The target is an ASCH domain-containing protein from Actinomycetes, and the sequence used here may be only one domain of it.

Target sequence: MLIRPTELDALVSGDIDLAFRRWDRPRLRVGTRMRTKVGLVEVTEVETVPLRSITARDAHRAGAATRADLLGRLADHPERPVFRIGLRFAGADPRIALRQDAALTEDERSTLLARLDR

The site combines two kinds of surface. One is greasy: the target's Met1, Leu2, Pro5, Leu28 and Met34, with Leu112 and Leu116 further along. The other is strongly basic, with Arg4, Arg21, Arg25, Arg27, Arg35, Lys37, Arg80, Arg109, Arg115 and Arg118 spread around it. A good binder has to satisfy both.

The binder is a small helical protein of 63 residues. It meets the target mainly through its first two helices, with a little help from Asp50 and Glu52 further on.

Starting design: SLWDIMERLFDEVPEEEFELVMLYQFEIAELIEEASSEDDFLRLVENKLDPEVAKIIKDYFNQ

Folding the sequences together gives this model.
């Protein structure tokens, strides 16, 4: 999933640790590590929740100023389940990884493209 | 905003396209921050991103 820069900074500080998304099915698994400009962000939980279960504290943990702001973002596609996604900052940016990441990215890209042809 | 559009793109693309755009989410985020408009974003995407990812993004904006 795409994470905004202010949310990335708040993940690093520990001020946030949740995201809420409308998906037709799970798109992330527990243990998925996302490469971001701040480093690795790890998925710690993924579950569907009723919209009414989202509290103001949950909204703050997800980087929303209010529950109403978060629910406004979730108003599109009300037929889709709401996913509660646990997140944590999971470590150091690999300092030499830009060249390694490009090589690994090309290998991963080639694998993904082979699957698309199927 | 571009952030809103691109967050929706990540939520709406098919799973196999999701894995590919996820692979380039760092580069996508950098271009969102660099772009001065939607048209400028699409120009940057065409010029700088992986061609398959650029196609996915352009197709999404044309729907």
């Amino acid at each position: 999933m795409l994470i905004r820069p202010t949310e990335l900074d708040a993940l690093v500080s520990g001020d946030i640790d949740l995201a809420f998304r409308r998906w037709d099915r799970p798109r992330l698994r527990v243990g998925t590590r996302m490469r971001t400009k701040v480093g690795l962000v790890e998925v710690t939980e993924v579950e569907t929740v009723p919209l009414r279960s989202i509290t103001a504290r949950d909204a703050h943990r997800a980087g929303a100023a209010t529950r109403a702001d978060l629910l406004g973002r979730l108003a599109d596609h009300p037929e889709r389940p709401v996913f509660r996604i646990g997140l944590r900052f999971a470590g150091a940016d690999p300092r030499i990884a830009l060249r390694q990441d490009a090589a690994l990215t090309e290998d991963e890209r080639s694998t993904l493209l082979a699957r698309l042809d199927r | 905003s571009l952030w809103d559009i691109m967050e929706r793109l990540f939520d709406e693309v098919p799973e196999e396209e999701f894995e590919l755009v996820m692979l380039y989410q760092f580069e996508i985020a950098e271009l969102i921050e660099e772009a001065s408009s939607e048209d400028d974003f699409l120009r940057l995407v065409e010029n700088k991103l992986d061609p398959e990812v650029a196609k996915i993004i352009k197709d999404y904006f044309n729907q």

Nobody has measured binding here: the structures and the effects described below all come from a prediction model. Each step tests its edits on the best design so far, and they are kept only if the prediction improves. Try to answer each question before reading on.

Should I expect F18L + E33D to boost binding?
Prediction: No, expect a decline. The best design so far stays as it is. The binder's Phe18 packs on the target's Met1, Arg27 and Leu28, while Leu18 keeps only Arg27. At the other position, Glu33 packs on Pro5, and Asp33 forms a salt bridge with Lys37 instead. Leucine is smaller than phenylalanine and has no ring, so lost coverage may be the reason, but the pair alone cannot show which edit is responsible.

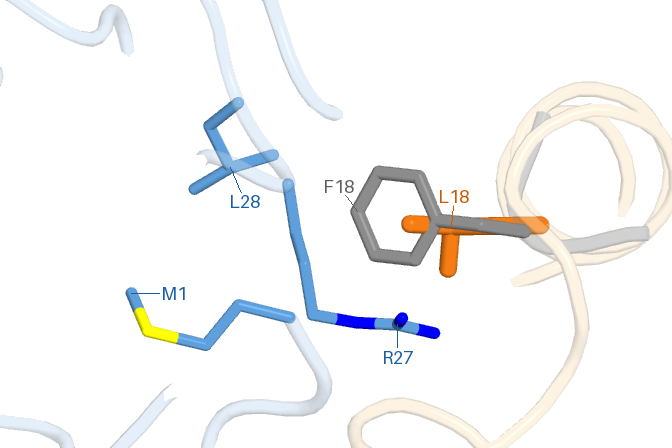
Close-up of F18L, with the old side chain in gray, the new one in orange and the target's Met1, Arg27 and Leu28 in blue. In every panel, a dashed line is a polar contact in that particular model; the discussion ignores those that don't recur across predictions.

Good or bad for binding: W3F + E12D + Q25L?
Prediction: Bad, and by a wide margin, so none of the three is kept. In the best design so far, the binder's Trp3 packs on the target's Leu2, Arg4 and Pro5, Glu12 hydrogen-bonds to His77, and Gln25 makes only marginal contact. With the edits, the model cannot place the binder confidently, so there are no new contacts to read. Phenylalanine is smaller than tryptophan and may cover less, but the three edits are not separated.

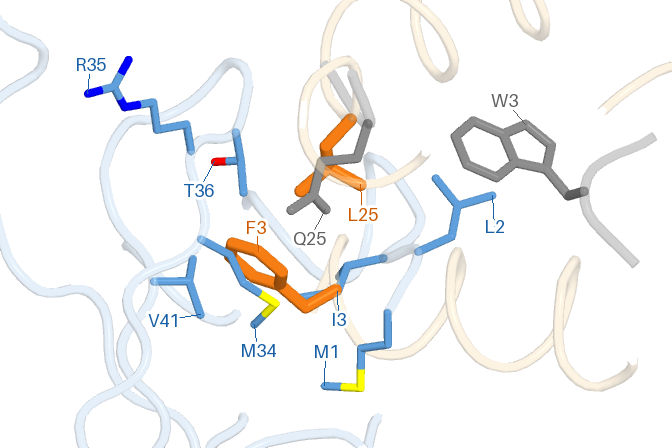
Close-up of W3F and Q25L, laid onto the earlier design's pose, near the target's Met1, Leu2, Ile3, Met34, Arg35, Thr36 and Val41.

Explain what F26Y + D50S does to the binding of the binder.
Prediction: It leaves binding roughly unchanged, and the edits are not carried forward. Phe26 packs on the target's Thr36 and Lys37; Tyr26 keeps both and adds Arg35 and Ile96. Asp50 has a salt bridge with Arg109, which Ser50 gives up. Elsewhere the binder's Glu27 gains a salt bridge with Arg35, while Glu19 loses its own with Arg115. Serine carries no charge to offer an arginine, so gains and losses may simply offset each other.

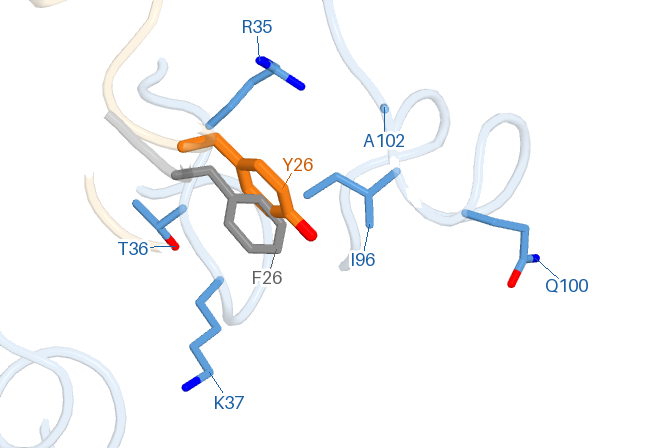
Close-up of F26Y beside the target's Arg35, Thr36, Lys37, Ile96, Gln100 and Ala102.

Should I expect F10Y + L23E to boost binding?
Prediction: No, expect little or no change, and the best design so far stands. Tyr10 does what Phe10 did, packing on the target's Met1 and Leu2 while its backbone hydrogen-bonds to Arg27. Leu23 packs on Thr105, Glu108 and Arg109, whereas Glu23 has no steady contact. Glu19 also loses its hold on Leu112 and Arg115. Tyrosine keeps the aromatic ring, which probably explains why position 10 holds. The contacts do not explain why the losses elsewhere cost so little.

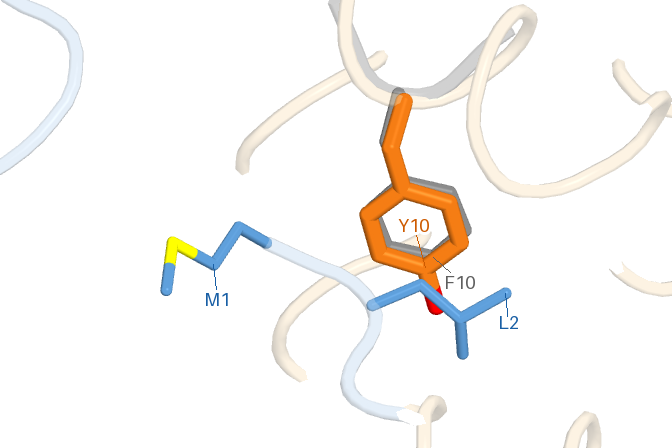
Close-up of F10Y against the target's Met1 and Leu2.

Good or bad for binding: D11H?
Prediction: Neither good nor bad; the edit is not kept. The binder's Asp11 packs on the target's Trp23 and hydrogen-bonds to it, and its backbone hydrogen-bonds to Arg27. His11 keeps the packing and the backbone bond, and also packs on Arg80. Meanwhile Asp4 and Glu7 lose their salt bridges with Arg4, though Glu7 now hydrogen-bonds to the backbone of Leu2. The aromatic ring of histidine can still pack on tryptophan, which may help offset what is lost.

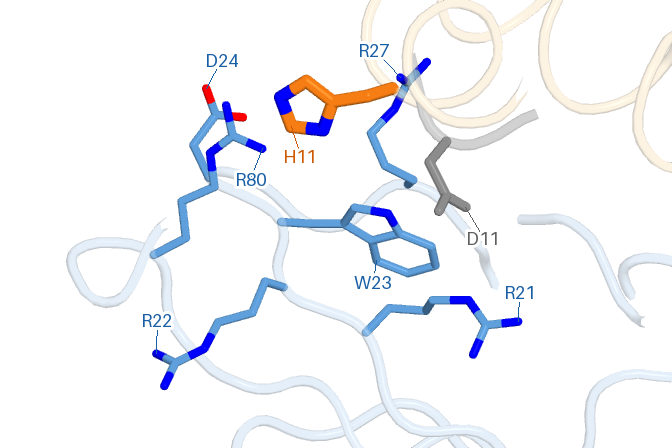
Close-up of D11H among the target's Arg21, Arg22, Trp23, Asp24, Arg27 and Arg80.

Explain what E33D does to the binding of the binder.
Prediction: It leaves binding about where it was, so Glu33 stays. Glu33 packs on the target's Pro5; Asp33 trades that for a salt bridge with Lys37. Both side chains are acidic, which likely suits a spot beside a lysine. This step also sheds light on the earlier F18L + E33D pair: with E33D nearly neutral by itself, the decline there more likely came from F18L, or from the two together.

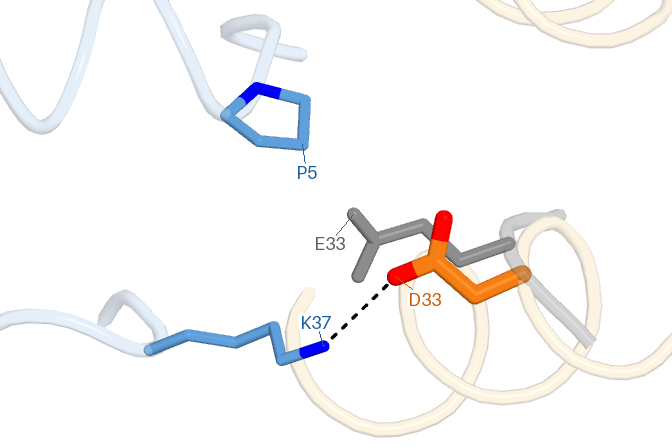
Close-up of E33D beside the target's Pro5 and Lys37.

Should I expect E16D to boost binding?
Prediction: No, expect no real change, and Glu16 remains. Before and after, the side chain packs on the target's Leu116. Around it, Leu23 gains packing on Leu112, while Tyr24 loses Thr105 and the backbone of Asp11 loses its hydrogen bond to Arg27. Aspartate has the same charge and is only slightly shorter, so a mild effect is unsurprising.

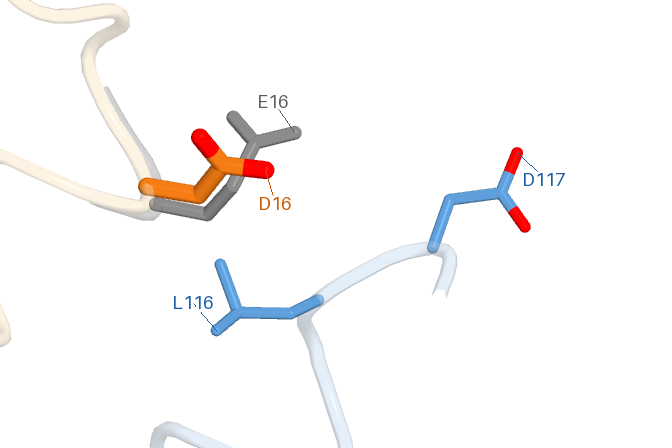
Close-up of E16D near the target's Leu116 and Asp117.

Good or bad for binding: E19K + Q25S + E33R?
Prediction: Bad, with a large drop, and all three edits are discarded. The binder's Glu19 packs on the target's Leu112 and pairs with Arg115, Gln25 sits at the edge of contact, and Glu33 packs on Pro5. After the edits, no reliable placement emerges. Two acids have become bases on a surface already crowded with positive charge, so repulsion is a likely cause, though the trio does not show how much each edit matters.

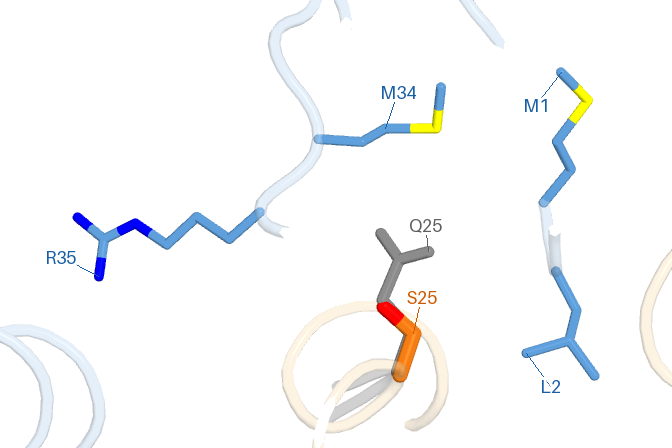
Close-up of Q25S, laid onto the earlier design's pose, near the target's Met1, Leu2, Met34 and Arg35.

Explain what W3Y does to the binding of the binder.
Prediction: It leaves binding much the same, and Trp3 is retained. Tyr3 packs on the same target residues as Trp3: Leu2, Arg4 and Pro5. The binder's Glu30 also picks up packing on Lys37. Tyrosine is smaller but still aromatic, which seems to be enough here.

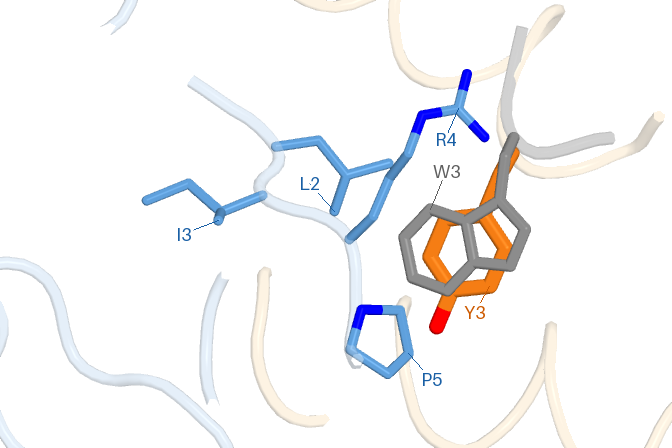
Close-up of W3Y against the target's Leu2, Ile3, Arg4 and Pro5.

Should I expect M22E to boost binding?
Prediction: Yes, a large boost is likely, and M22E becomes part of the best design so far. Met22 packs on the target's Met1 and Met34. Glu22 gives up that greasy contact and hydrogen-bonds to the backbone of Met1. Nearby, Gln25 gains a hydrogen bond to the backbone of Arg35 and Phe26 packs on Arg35, while Phe18 lets go of Met1 and Leu28. This is a single edit, so the gain belongs to it: a polar, charged side chain can form a hydrogen bond that methionine's side chain does not offer here.

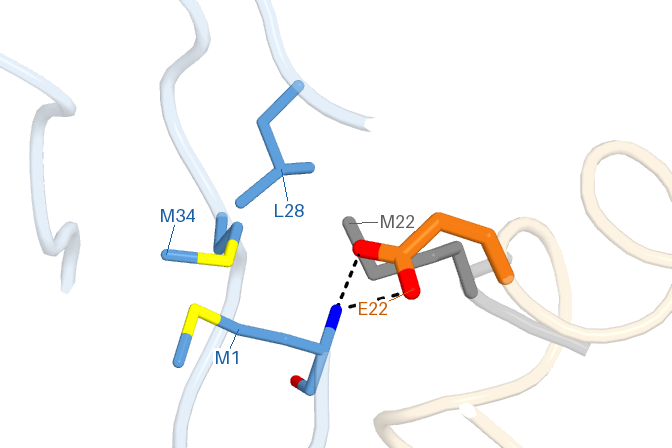
Close-up of M22E beside the target's Met1, Leu28 and Met34.

Good or bad for binding: F10A + D11E?
Prediction: Bad, and severely so; the best design so far, now carrying Glu22, is kept. Phe10 packs on the target's Met1 and Leu2, and Asp11 packs on and hydrogen-bonds to Trp23. The edited binder has no trustworthy pose. Alanine is far too small to replace an aromatic ring, which makes F10A the likelier culprit, but the pair does not prove it.

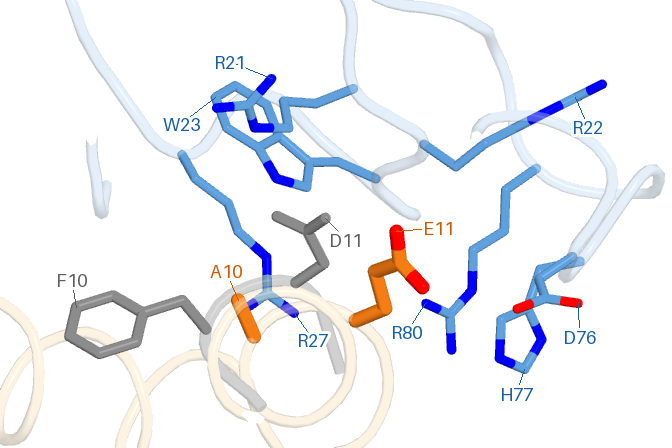
Close-up of F10A and D11E, laid onto the earlier design's pose, near the target's Arg21, Arg22, Trp23, Arg27, Asp76, His77 and Arg80.

Explain what D11A + F18Q does to the binding of the binder.
Prediction: It enhances binding, and both edits join the best design so far. Ala11 loses the side-chain contacts with the target's Trp23 but keeps the backbone hydrogen bond to Arg27. Phe18 packs on Arg27; Gln18 still does, and adds hydrogen bonds to Arg25 and Arg27. Glu12 swaps its hydrogen bond to His77 for a salt bridge with Arg80, while Glu15 loses its salt bridge with Arg25. A polar amide plausibly suits this arginine-rich edge, though the credit cannot be divided between the edits.

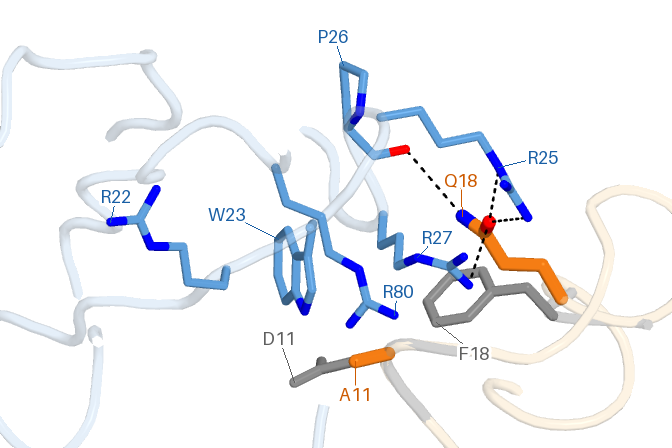
Close-up of D11A and F18Q, with the old binder laid onto the new pose, near the target's Arg22, Trp23, Arg25, Pro26, Arg27 and Arg80.

Should I expect L23E + F26Y to boost binding?
Prediction: No, expect a steep decline; neither edit is kept. Leu23 packs on the target's Glu108 and Arg109, and Phe26 on Arg35 and Thr36. With both changed, the modelled binder has no dependable position. Each edit was tolerated earlier alongside a different partner, so the contacts do not explain why this combination fails so badly.

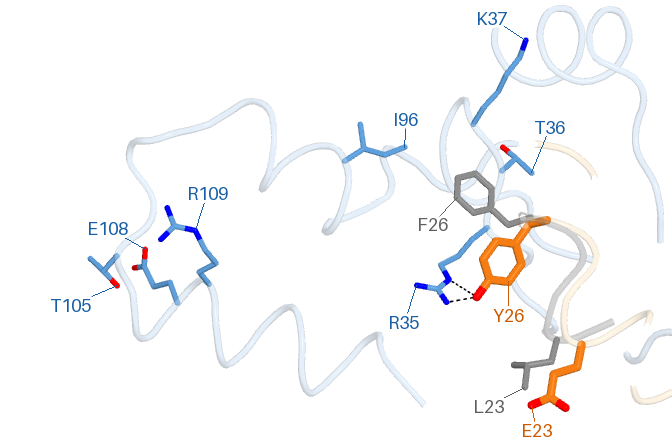
Close-up of L23E and F26Y near the target's Arg35, Thr36, Lys37, Ile96, Thr105, Glu108 and Arg109.

Good or bad for binding: Q18V + A29I?
Prediction: Bad, by a large margin, so Gln18 and Ala29 stay. Gln18 hydrogen-bonds to the target's Arg25 and Arg27 and packs on Arg27, while Ala29 only grazes Leu2. The edited version gives no clear pose. Valine's side chain cannot hydrogen-bond, which may matter beside two arginines, but the larger isoleucine could also be to blame.

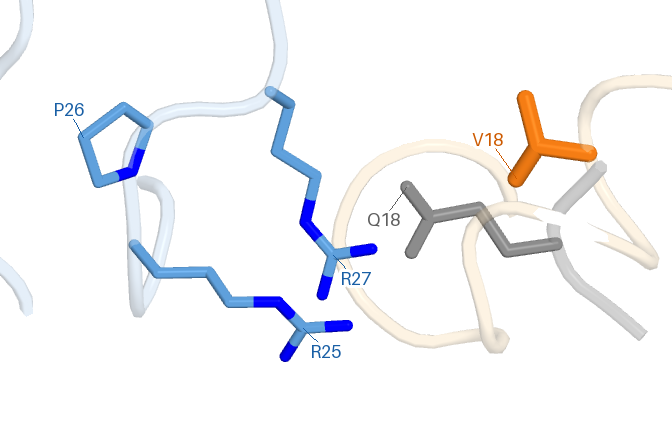
Close-up of Q18V beside the target's Arg25, Pro26 and Arg27.

Explain what P14W + E33I + D50E does to the binding of the binder.
Prediction: It impairs binding badly, and the best design so far is unchanged. Pro14 has only slight contact with the target's Arg25. Glu33 packs on Pro5 and Lys37 and forms a salt bridge with Lys37, and Asp50 does the same kind of double duty on Arg109. Once edited, the binder cannot be placed with confidence. Isoleucine cannot pair with a lysine's charge, which is one possible reason among three untangled edits.

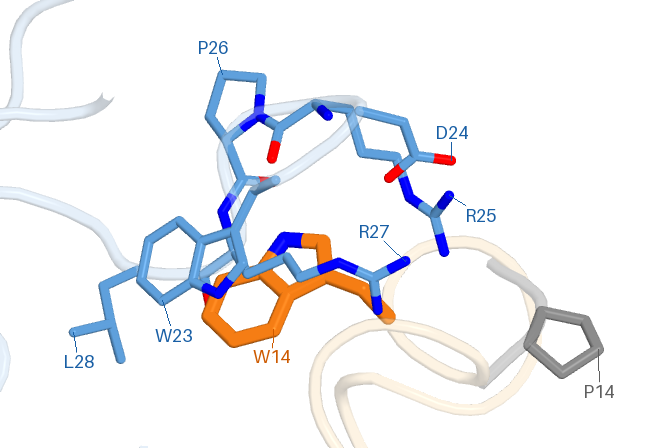
Close-up of P14W, laid onto the earlier design's pose, near the target's Trp23, Asp24, Arg25, Pro26, Arg27 and Leu28.

Should I expect E12D + F26Y + E30L to boost binding?
Prediction: Yes, a boost is likely, and all three edits are carried forward. Asp12 keeps the salt bridge that Glu12 made with the target's Arg80. Tyr26 holds Arg35 and Thr36, as Phe26 did, and adds Lys37. Glu30 has no steady contact, and Leu30 just brushes Lys37. The backbone of Pro14 gains a hydrogen bond to Arg25, while Gln18 loses its hydrogen bond to Arg27. Removing an unpaired acid and widening the aromatic contact may both help, but the trio does not separate them.

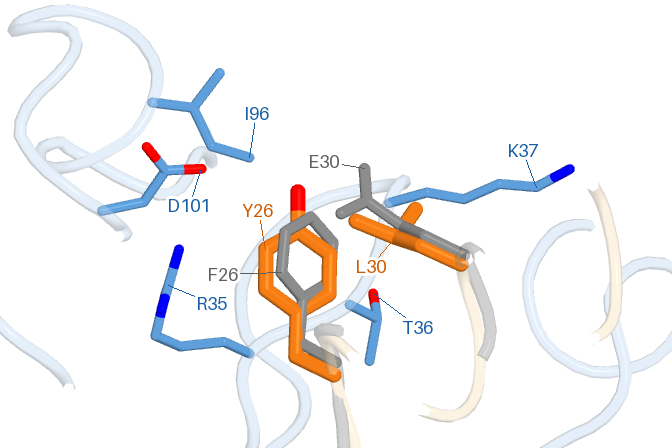
Close-up of F26Y and E30L near the target's Arg35, Thr36, Lys37, Ile96 and Asp101.

Good or bad for binding: E16H + Y24H + E33L?
Prediction: Bad, with a large loss, and none of these edits is kept. The backbone of Glu16 hydrogen-bonds to the target's Arg118, Tyr24 packs on Thr105 and Arg109, and Glu33 packs on Pro5 and Lys37 and pairs with Lys37's charge. The edited binder has no confident placement. Two acids are lost beside a basic surface, a plausible cause that the grouped edits leave unproven.

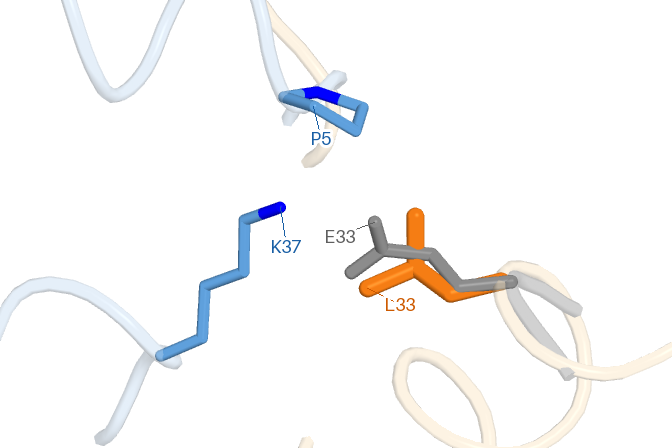
Close-up of E33L, laid onto the earlier design's pose, beside the target's Pro5 and Lys37.

Which design comes out best overall? It is the one carrying M22E, D11A + F18Q and E12D + F26Y + E30L, and it is predicted to bind far better than the starting design.

Final design: SLWDIMERLFADVPEEEQELVELYQYEIALLIEEASSEDDFLRLVENKLDPEVAKIIKDYFNQ

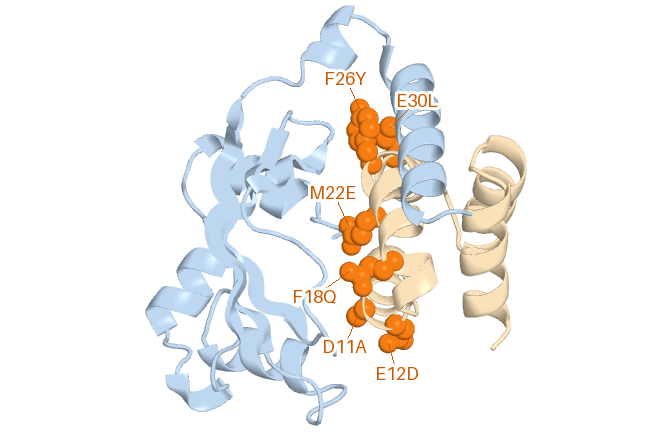
The whole final complex, with the target in pale blue, the binder in pale orange and the side chains that differ from the start as orange spheres.

What does this target want from a binder? The predictions favor aromatic side chains at positions 3 and 10, against the target's Met1, Leu2, Arg4 and Pro5. Tyrosine does about as well as tryptophan at 3 and is tolerated at 10, while smaller replacements appear only in groups that fail. An aromatic also suits position 26, beside Arg35, Thr36 and Lys37. Tyrosine is in the final design there, although it also appears in one failed pair.

The clearest single lesson is glutamate at position 22, which is predicted to reach the backbone of Met1. Glutamine at 18 looks well suited to Arg25 and Arg27, though it was tested only together with D11A. Position 11 seems flexible, since histidine is neutral there and alanine sits in the final design.

Acids make sense where they face bases: position 12 near Arg80, 19 near Arg115, 33 near Lys37 and 50 near Arg109. Aspartate can stand in for glutamate at 33, but arginine, isoleucine and leucine there all occur in failed groups. Position 50 is less certain, because serine was tolerated in one pair.

The predictions advise against placing new positive charge on this basic surface, trimming the aromatic at position 10 down to alanine, or trading the hydrogen-bonding side chain at 18 for a greasy one. Most of these warnings come from grouped edits, so treat them as strong hints and test them one at a time.